Scientist: The starting design is an 82-residue minibinder against a bacterial GGDEF domain-containing protein.

The target sequence: MEEAMKMDLYRYQRYGVPFSISVFYSDSSEVVDVIDRFTRTTDTVVKLDTHVFCVIYGNTGYEEAFKASENILYDMKNEHPHAKVSAGMTSVTTSDIPKDMLQRALHNLGHAIKNDESSVEDDGVIDYLVQNMFNYVN

The starting binder: MSEEEKEFPLLVLEVLAKKKGYSEKQRERIIKLFDEKLDILNSGELDKEKEKKIIEKRDEAFKKIKSKYPDVFEEAKEKLKQ

Predicted complex (target, then binder):
């Protein structure tokens, strides 16, 4: 897992290039086994367990990563309508290490799993308050 | 505006960031940046229309935090009493 984020973390630290991750859980292992069909060729997918996978969105800030995560979740639900798919997302910030990013994504996933419907949970309110509150954003 | 009124939003954000797994260094930066933004809002330097929109967006964000993480608000209230 840490090795998969190594280049994205390097680009962030050196050039300020953002990246994000989402950890997906589904009660259907069938959904997890076909994740590659729902991600972009530029995305990095790491299978963590039978029911759990992580998507790394290189060069992707918070808003675009959230949309990408919802698209994956929606596509999986359309193909497997009886499966529940939950995701926890976070974006890189200063002084991050892969372990801490994974921990935040997993925390957000825990909240998403508690929702009745398939959902993506994230850090968006903190990101907004710290980075985007003064920016013009719809 | 009292010092307690300015301190509570910062405490909420600190408690939330800790529960989400931000490191101590990351939390210090988060609090510093948000405190600076609160100072700008209180300065009177912003256009009144922009100031109103930013305040509304901030209030929406904290309302979302209260709805999703009520335990964060309760912990922040306890810390404010100290």
């Amino acid at each position: 897992m840490e090795e998969a984020m190594k280049m994205d973390l390097y680009r962030y630290q050196r050039y300020g290039v953002p990246f994000s991750i989402s950890v997906f859980y589904s009660d259907s292992s069938e959904v997890v086994d076909v994740i590659d069909r729902f991600t972009r060729t530029t995305d990095t997918v790491v299978k963590l367990d039978t029911h759990v996978f992580c998507v790394i969105y290189g060069n992707t800030g918070y808003e675009e990563a959230f949309k990408a995560s919802e698209n994956i979740l929606y596509d999986m639900k359309n193909e497997h309508p009886h499966a529940k798919v939950s995701a926890g997302m976070t974006s890189v910030t200063t002084s991050d290490i892969p372990k801490d990013m994974l921990q935040r994504a997993l925390h957000n996933l825990g909240h998403a799993i508690k929702n009745d419907e398939s959902s993506v949970e994230d850090d968006g309110v903190i990101d907004y308050l710290v980075q985007n509150m003064f920016n013009y954003v719809n | 505006m009292s010092e307690e009124e300015k301190e509570f939003p910062l405490l909420v954000l600190e408690v939330l960031a800790k529960k989400k797994g931000y490191s101590e260094k990351q939390r210090e930066r988060i609090i510093k940046l948000f405190d600076e933004k609160l100072d700008i809002l209180n300065s009177g330097e912003l256009d009144k229309e922009k100031e109103k929109k930013i305040i509304e967006k901030r209030d929406e964000a904290f309302k979302k935090i209260k709805s999703k993480y009520p335990d964060v608000f309760e912990e922040a209230k306890e810390k404010l009493k100290q």

How does it sit?

Colleague: Its three helices gather around a target helix bearing Val125, Ile126, Leu129 and Val130, with Met133 and Phe134 just beyond. The end of binder helix 1 and the next loop meet a polar target patch including His107, Asn108 and Asp123. Every structure and binding effect here is computed, not measured.

Scientist: Take the binder swaps Leu33→Glu + Ile40→Met + Ile65→Val. The old residues rest against target Val130, Phe134 and Val125, respectively. What happens to affinity?

Colleague: It is predicted to fall sharply, and no reliable pose emerges. A charged glutamate probably suits Val130 poorly, though the other swaps may contribute.

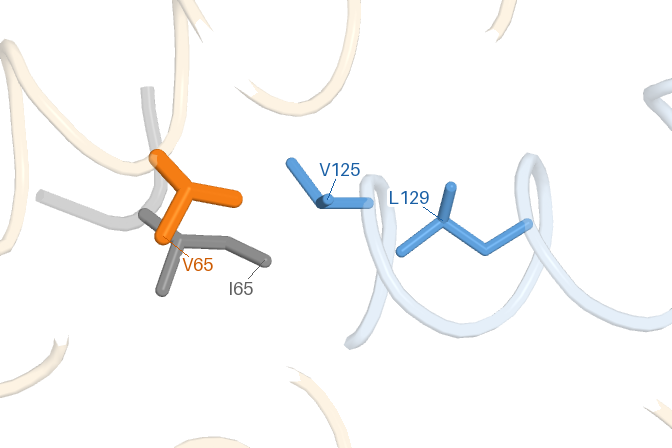
Ile65→Val near target Val125 and Leu129, with the old side chain gray, the new one orange and target residues blue. Throughout, dashed lines are the polar contacts of just the one model drawn; the discussion ignores those that don't recur across predictions.

Scientist: Binder Phe34 lies against target Leu129 and Met133, Ile40 against Phe134, and Tyr69 against His111. Does Phe34→Tyr + Ile40→Phe + Tyr69→Phe enhance affinity?

Colleague: No, predicted affinity is greatly diminished, and the placement is uncertain. A hydroxyl at 34 or a ring at 40 might crowd the hydrophobic contacts.

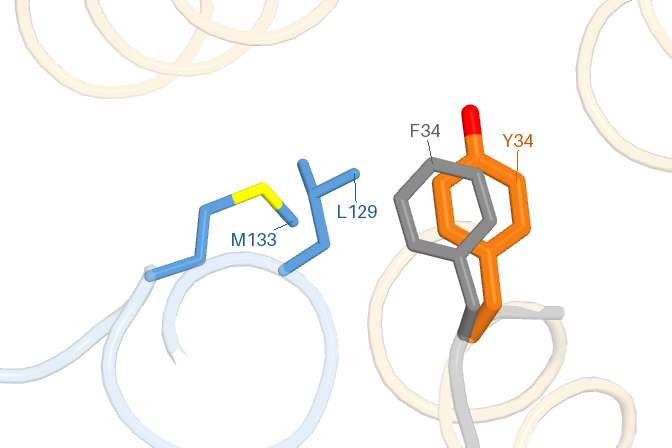
Phe34→Tyr, overlaid on the baseline pose, with target Leu129 and Met133.

Scientist: Is Asp59→Glu + Ile65→Gly + Tyr69→Asp tolerated? Binder Asp59 has no lasting contact, while Ile65 and Tyr69 cover target Val125 and His111.

Colleague: No, a large loss is predicted, with no dependable pose. Glycine removes a hydrophobic side chain and may loosen helix 3, while aspartate gives up a ring.

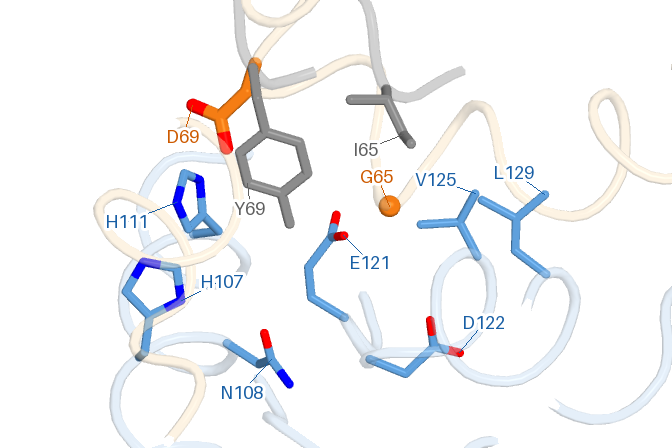
Ile65→Gly + Tyr69→Asp, overlaid on the baseline pose, near target His111 and Val125.

Scientist: Binder Gln26 touches target Thr93 and hydrogen-bonds to Asp96 and the Thr94 backbone; Leu33 and Tyr69 meet target Val130 and His111. After Gln26→Thr + Leu33→Asn + Tyr69→Ser, is binding more or less avid?

Colleague: Far less, by prediction, and the arrangement is unresolved. Threonine may be too short for those bonds, and position 33 again turns polar.

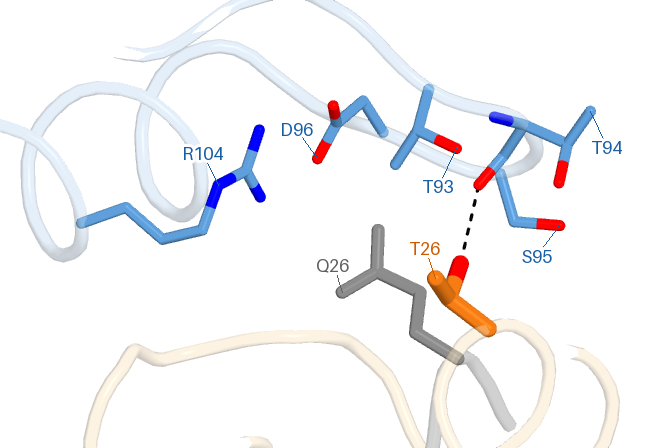
Gln26→Thr with target Thr93, Thr94 and Asp96.

Scientist: Binder Lys25 grazes target Ser95, Arg29 leans on Thr94, and Phe62 on Leu129. How does Lys25→Phe + Arg29→His + Phe62→His affect the bound state?

Colleague: It is strongly destabilised in the prediction, with no trustworthy pose. The more polar histidine at 62 may be a poor partner for target Leu129.

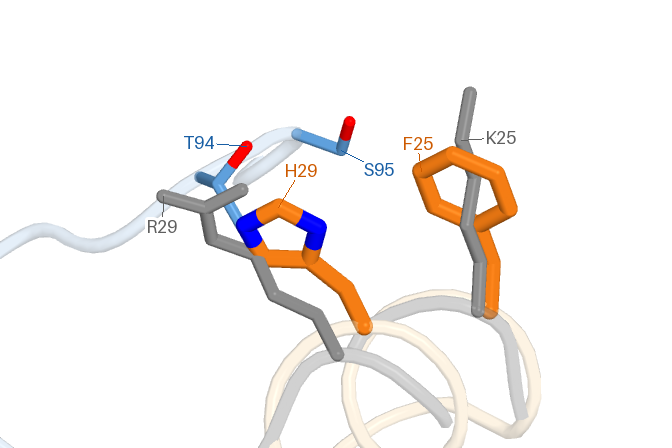
Arg29→His + Lys25→Phe beside target Thr94 and Ser95.

Scientist: Binder Arg58 lies along target Met133, and Lys68 forms a salt bridge with Glu121. True or false: Arg58→Leu + Lys68→Tyr strengthens binding.

Colleague: False; predicted binding weakens. Both new residues only skim the target. Binder Ile54 gains target Val137, but Ala61 loses Leu129. The missing salt bridge plausibly contributes.

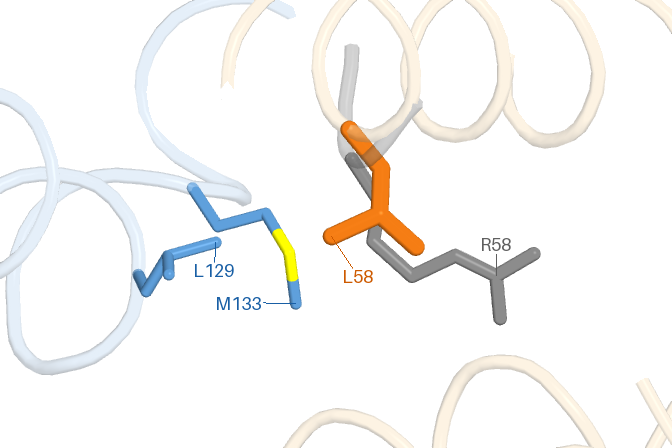
Arg58→Leu with target Leu129 and Met133.

Scientist: Binder Ile30 contacts target Ile126 and Val130, Ile40 meets Phe134, and Phe62 meets Leu129. What does Ile30→Val + Ile40→Ala + Phe62→Trp do to affinity?

Colleague: It lowers predicted affinity drastically, leaving the pose in doubt. The smaller side chains could leave gaps while tryptophan overfills its space.

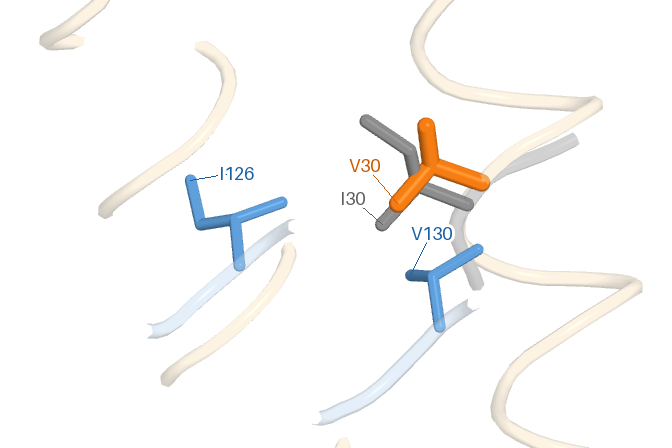
Ile30→Val, overlaid on the baseline pose, with target Ile126 and Val130.

Scientist: Binder Glu24 makes no regular contact, and Arg58 touches target Met133. Does Glu24→Lys + Arg58→Lys enhance affinity?

Colleague: Yes, predicted affinity is enhanced, and this becomes the baseline. Lys58 keeps target Met133, Lys24 still has no steady partner, and binder Lys37 gains target Gln131. These small shifts don't clearly explain the gain.

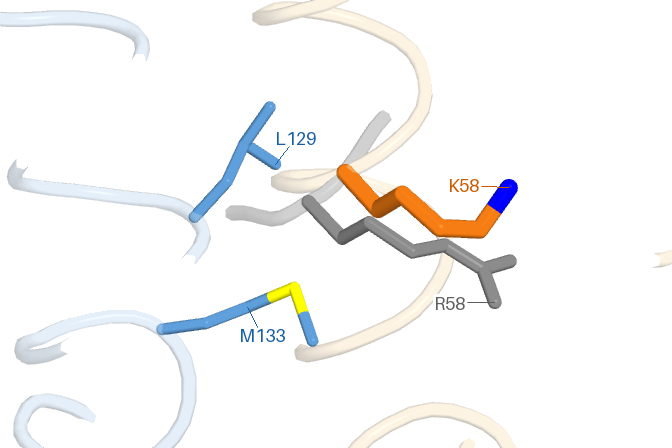
Arg58→Lys with target Leu129 and Met133.

Scientist: Binder Lys20 touches target His107 and Ile126, hydrogen-bonds to Asn108 and the Asp122 backbone, and forms a salt bridge with Asp123. Binder Gly21 and Arg29 brush target Arg104 and Thr94. Is Lys20→Gln + Gly21→Gln + Arg29→Thr tolerated?

Colleague: No, predicted affinity collapses, and the binder cannot be placed reliably. Neutral glutamine cannot make that salt bridge, and replacing glycine may strain the loop.

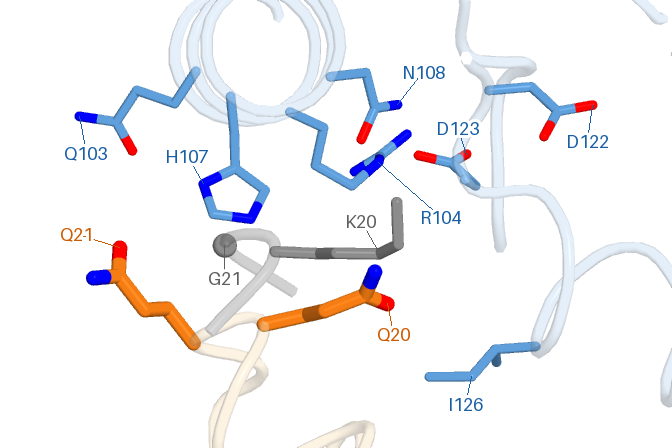
Lys20→Gln + Gly21→Gln near target Arg104, Asn108, Asp122 and Asp123.

Scientist: Binder Lys37 spans target Leu129, Val130, Gln131, Met133 and Phe134, hydrogen-bonding to the Val130 backbone. Binder Ile65 meets target Val125. Is Lys37→Arg + Ile65→Val more or less avid?

Colleague: Less avid, the prediction suggests. Arg37 keeps the hydrogen bond but drops target Leu129 and Gln131, while Val65 still reaches Val125. Binder Lys58 and Ala61 lose target Met133 and Leu129, so helix 3 may sit less snugly.

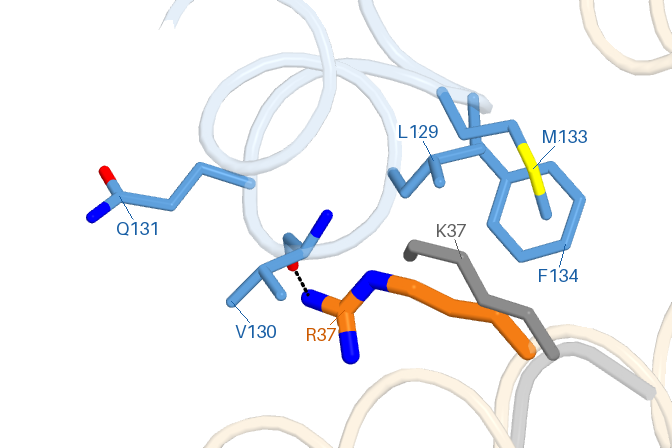
Lys37→Arg with target Leu129, Val130, Gln131, Met133 and Phe134.

Scientist: With binder Lys20 holding its polar network and Arg29 grazing target Thr94, how does Lys20→Ala + Arg29→Asp affect the bound state?

Colleague: The modelled complex is greatly destabilised. Ala20 only brushes target Arg104, His107 and Ile126. Asp29 gains a hydrogen bond to target Thr94, which apparently cannot make up for the lysine's lost bonds.

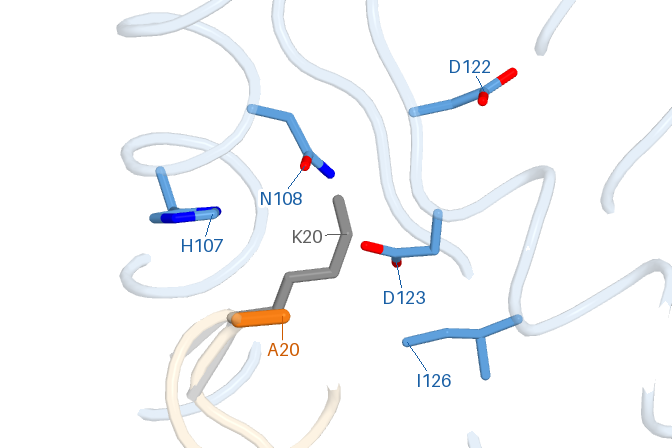
Lys20→Ala with target Asn108, Asp122 and Asp123.

Scientist: Binder Tyr22 lies against target Arg104, Ile126 and Asp123, hydrogen-bonding to the last. Binder Gln26 bonds to target Thr94 and Asp96, and Lys68 pairs with Glu121. True or false: Tyr22→Arg + Gln26→Glu + Lys68→Leu strengthens binding.

Colleague: False; binding is expected to be much weaker, with no settled pose. Arg22 might repel target Arg104, Glu26 might repel Asp96, and leucine cannot form a salt bridge.

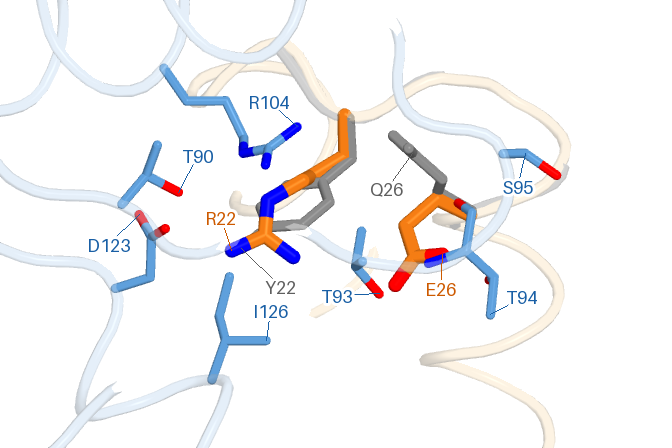
Tyr22→Arg + Gln26→Glu, overlaid on the baseline pose, near target Thr94, Arg104 and Asp123.

Scientist: Binder Ala17 and Lys19 lightly touch target Ile126 and His107, and Leu41 rests on Phe134. What does Ala17→Tyr + Lys19→Ile + Leu41→Trp do to affinity?

Colleague: Predicted affinity drops steeply, and the pose is unreliable. The large rings may not fit between binder and target.

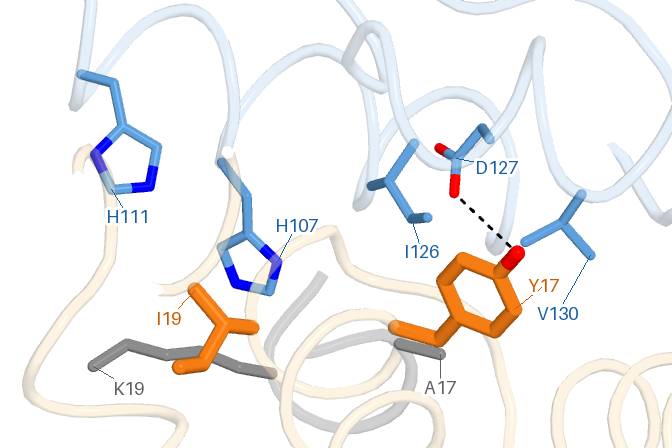
Ala17→Tyr + Lys19→Ile near target His107 and Ile126.

Scientist: Binder Leu13 skims target Ile126 and Leu129, Lys20 pairs with Asp123, and Lys37 bonds to Val130. Does Leu13→Val + Lys20→Gln + Lys37→Ala enhance affinity?

Colleague: No, it is severely diminished in the prediction, with no credible pose. Removing both lysines probably weakens separate parts of the interface at once.

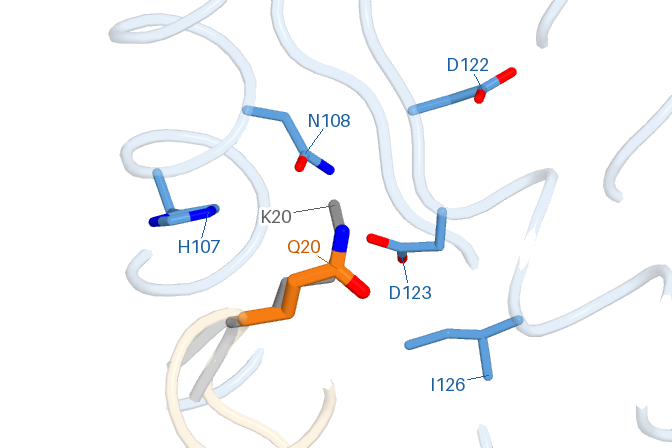
Lys20→Gln, overlaid on the baseline pose, with target Asn108, Asp122 and Asp123.

Scientist: Binder Lys58 touches target Met133, and Tyr69 touches His111. Is Lys58→Asp + Tyr69→Trp tolerated?

Colleague: No, predicted affinity falls. Trp69 hydrogen-bonds to target His111 and reaches Val125, while Asp58 meets Leu129 instead of Met133. Binder Ile40 gains target Met133 as Phe34 loses it, and Lys37 shifts its backbone bond from target Val130 to Leu129. That rearrangement may outweigh the new contacts.

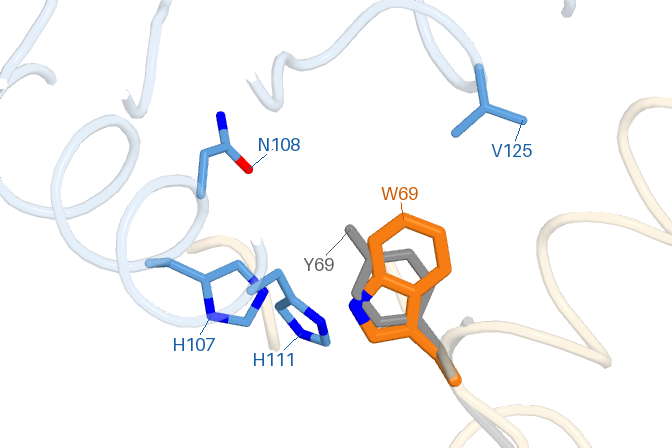
Tyr69→Trp with target His111 and Val125.

Scientist: Binder Lys19 grazes target His107, and Tyr22 sits against Arg104 and Ile126 while hydrogen-bonding to Asp123. After Lys19→Asp + Tyr22→Phe, is binding more or less avid?

Colleague: More avid, by prediction, so both swaps join the baseline. Asp19 hydrogen-bonds to target His107, a natural partner for a carboxylate. Phe22 keeps the ring's contacts without the bond to target Asp123, so the hydroxyl seems dispensable. Neither swap can take sole credit.

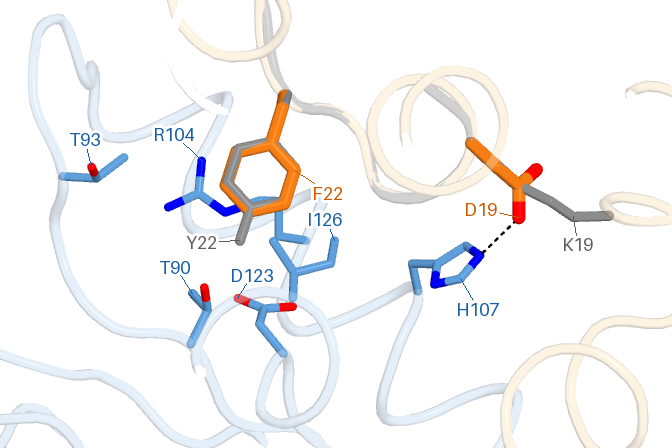
Tyr22→Phe + Lys19→Asp with target Arg104, His107, Asp123 and Ile126.

Scientist: Binder Pro9, Leu46 and Glu60 have no persistent target contacts in this baseline. How does Pro9→Gln + Leu46→Ile + Glu60→Asp affect the bound state?

Colleague: It is predicted to be stabilised, and all three swaps carry forward. Ile46 meets target Phe134, though binder Leu13 loses Ile126. Gln9 and Asp60 make no steady contact. The added packing may help, as might removing proline from helix 1.

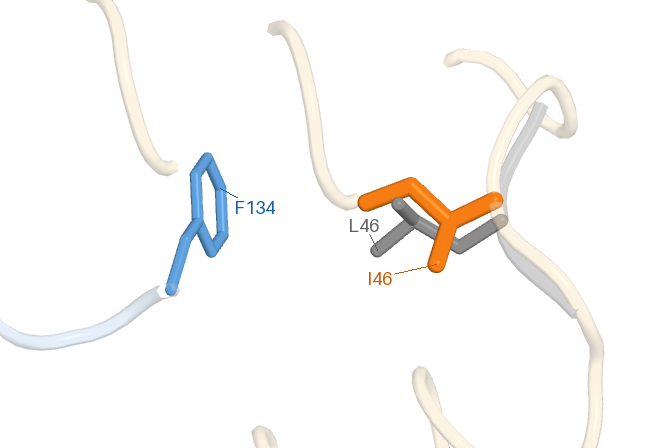
Leu46→Ile beside target Phe134.

Scientist: Binder Asp19 bonds to target His107, and Ala61 sits against Leu129. True or false: Asp19→Tyr + Ala61→Gln strengthens binding.

Colleague: False; predicted binding is far weaker, and the placement is unclear. Tyrosine removes the carboxylate, and glutamine may be too large and polar beside target Leu129.

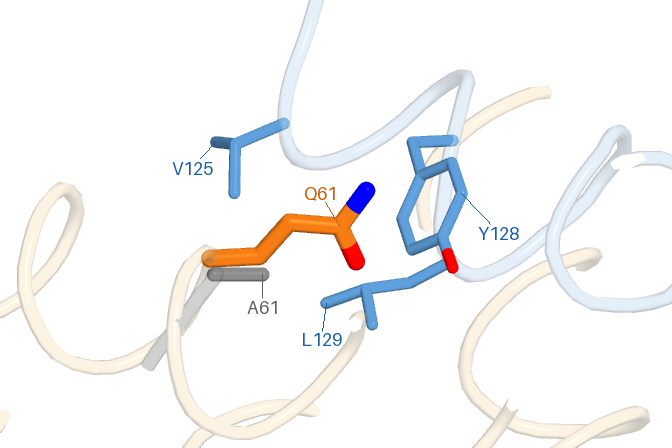
Ala61→Gln, overlaid on the baseline pose, with target Val125, Tyr128 and Leu129.

Scientist: Binder Asp19 bonds to target His107, Phe22 contacts Thr93, Arg104, Asp123 and Ile126, and Lys58 meets Met133. What does Asp19→Lys + Phe22→Tyr + Lys58→Leu do to affinity?

Colleague: It lowers predicted affinity markedly, with no convincing pose. This undoes a favourable pair and adds Leu58, which appeared in an earlier weakened design. Either could contribute.

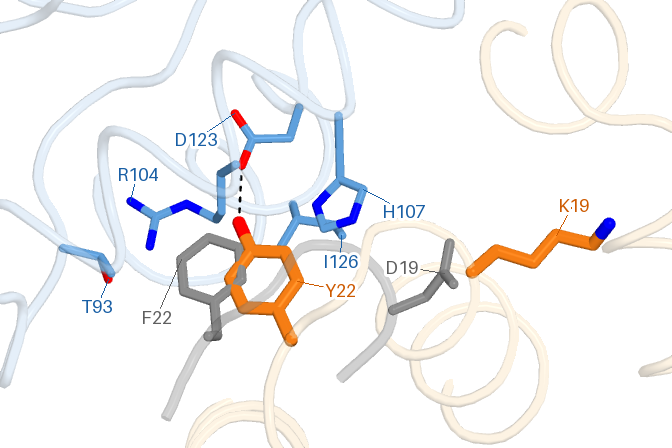
Phe22→Tyr + Asp19→Lys near target Arg104, His107 and Asp123.

Scientist: Which design is best overall?

Colleague: The one carrying Pro9→Gln + Lys19→Asp + Tyr22→Phe + Glu24→Lys + Leu46→Ile + Arg58→Lys + Glu60→Asp. It is predicted to bind far better than the start, with a confidently modelled interface.

Its sequence: MSEEEKEFQLLVLEVLAKDKGFSKKQRERIIKLFDEKLDILNSGEIDKEKEKKIIEKKDDAFKKIKSKYPDVFEEAKEKLKQ

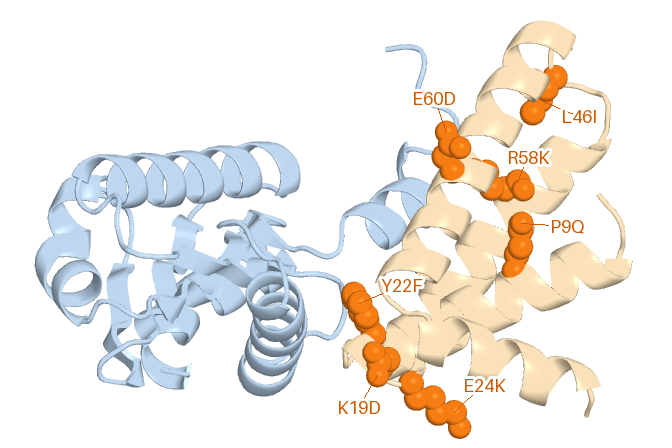
The whole final complex, target pale blue and binder pale orange, with side chains that differ from the start as orange spheres.

Scientist: So what does this target want from a binder?

Colleague: The predictions favour close-fitting hydrophobic side chains along the target stretch from Val125 to Phe134: binder Leu16, Ile30, Leu33, Phe34, Ile40, Ile46, Ile54, Phe62 and Ile65, with a small Ala61. Binder Phe22 and Tyr69 supply rings against target Arg104 and His111.

Around that core, they favour binder Lys20 for target Asn108, Asp122 and Asp123, Asp19 for His107, Gln26 for Thr94 and Asp96, Lys37 for the Val130 backbone, Lys58 along Met133, and Lys68 for Glu121.

They disfavour replacing binder Lys20, making the hydrophobic contacts polar, or greatly changing their size. Since the swaps always come in groups, each position's preference remains an inference.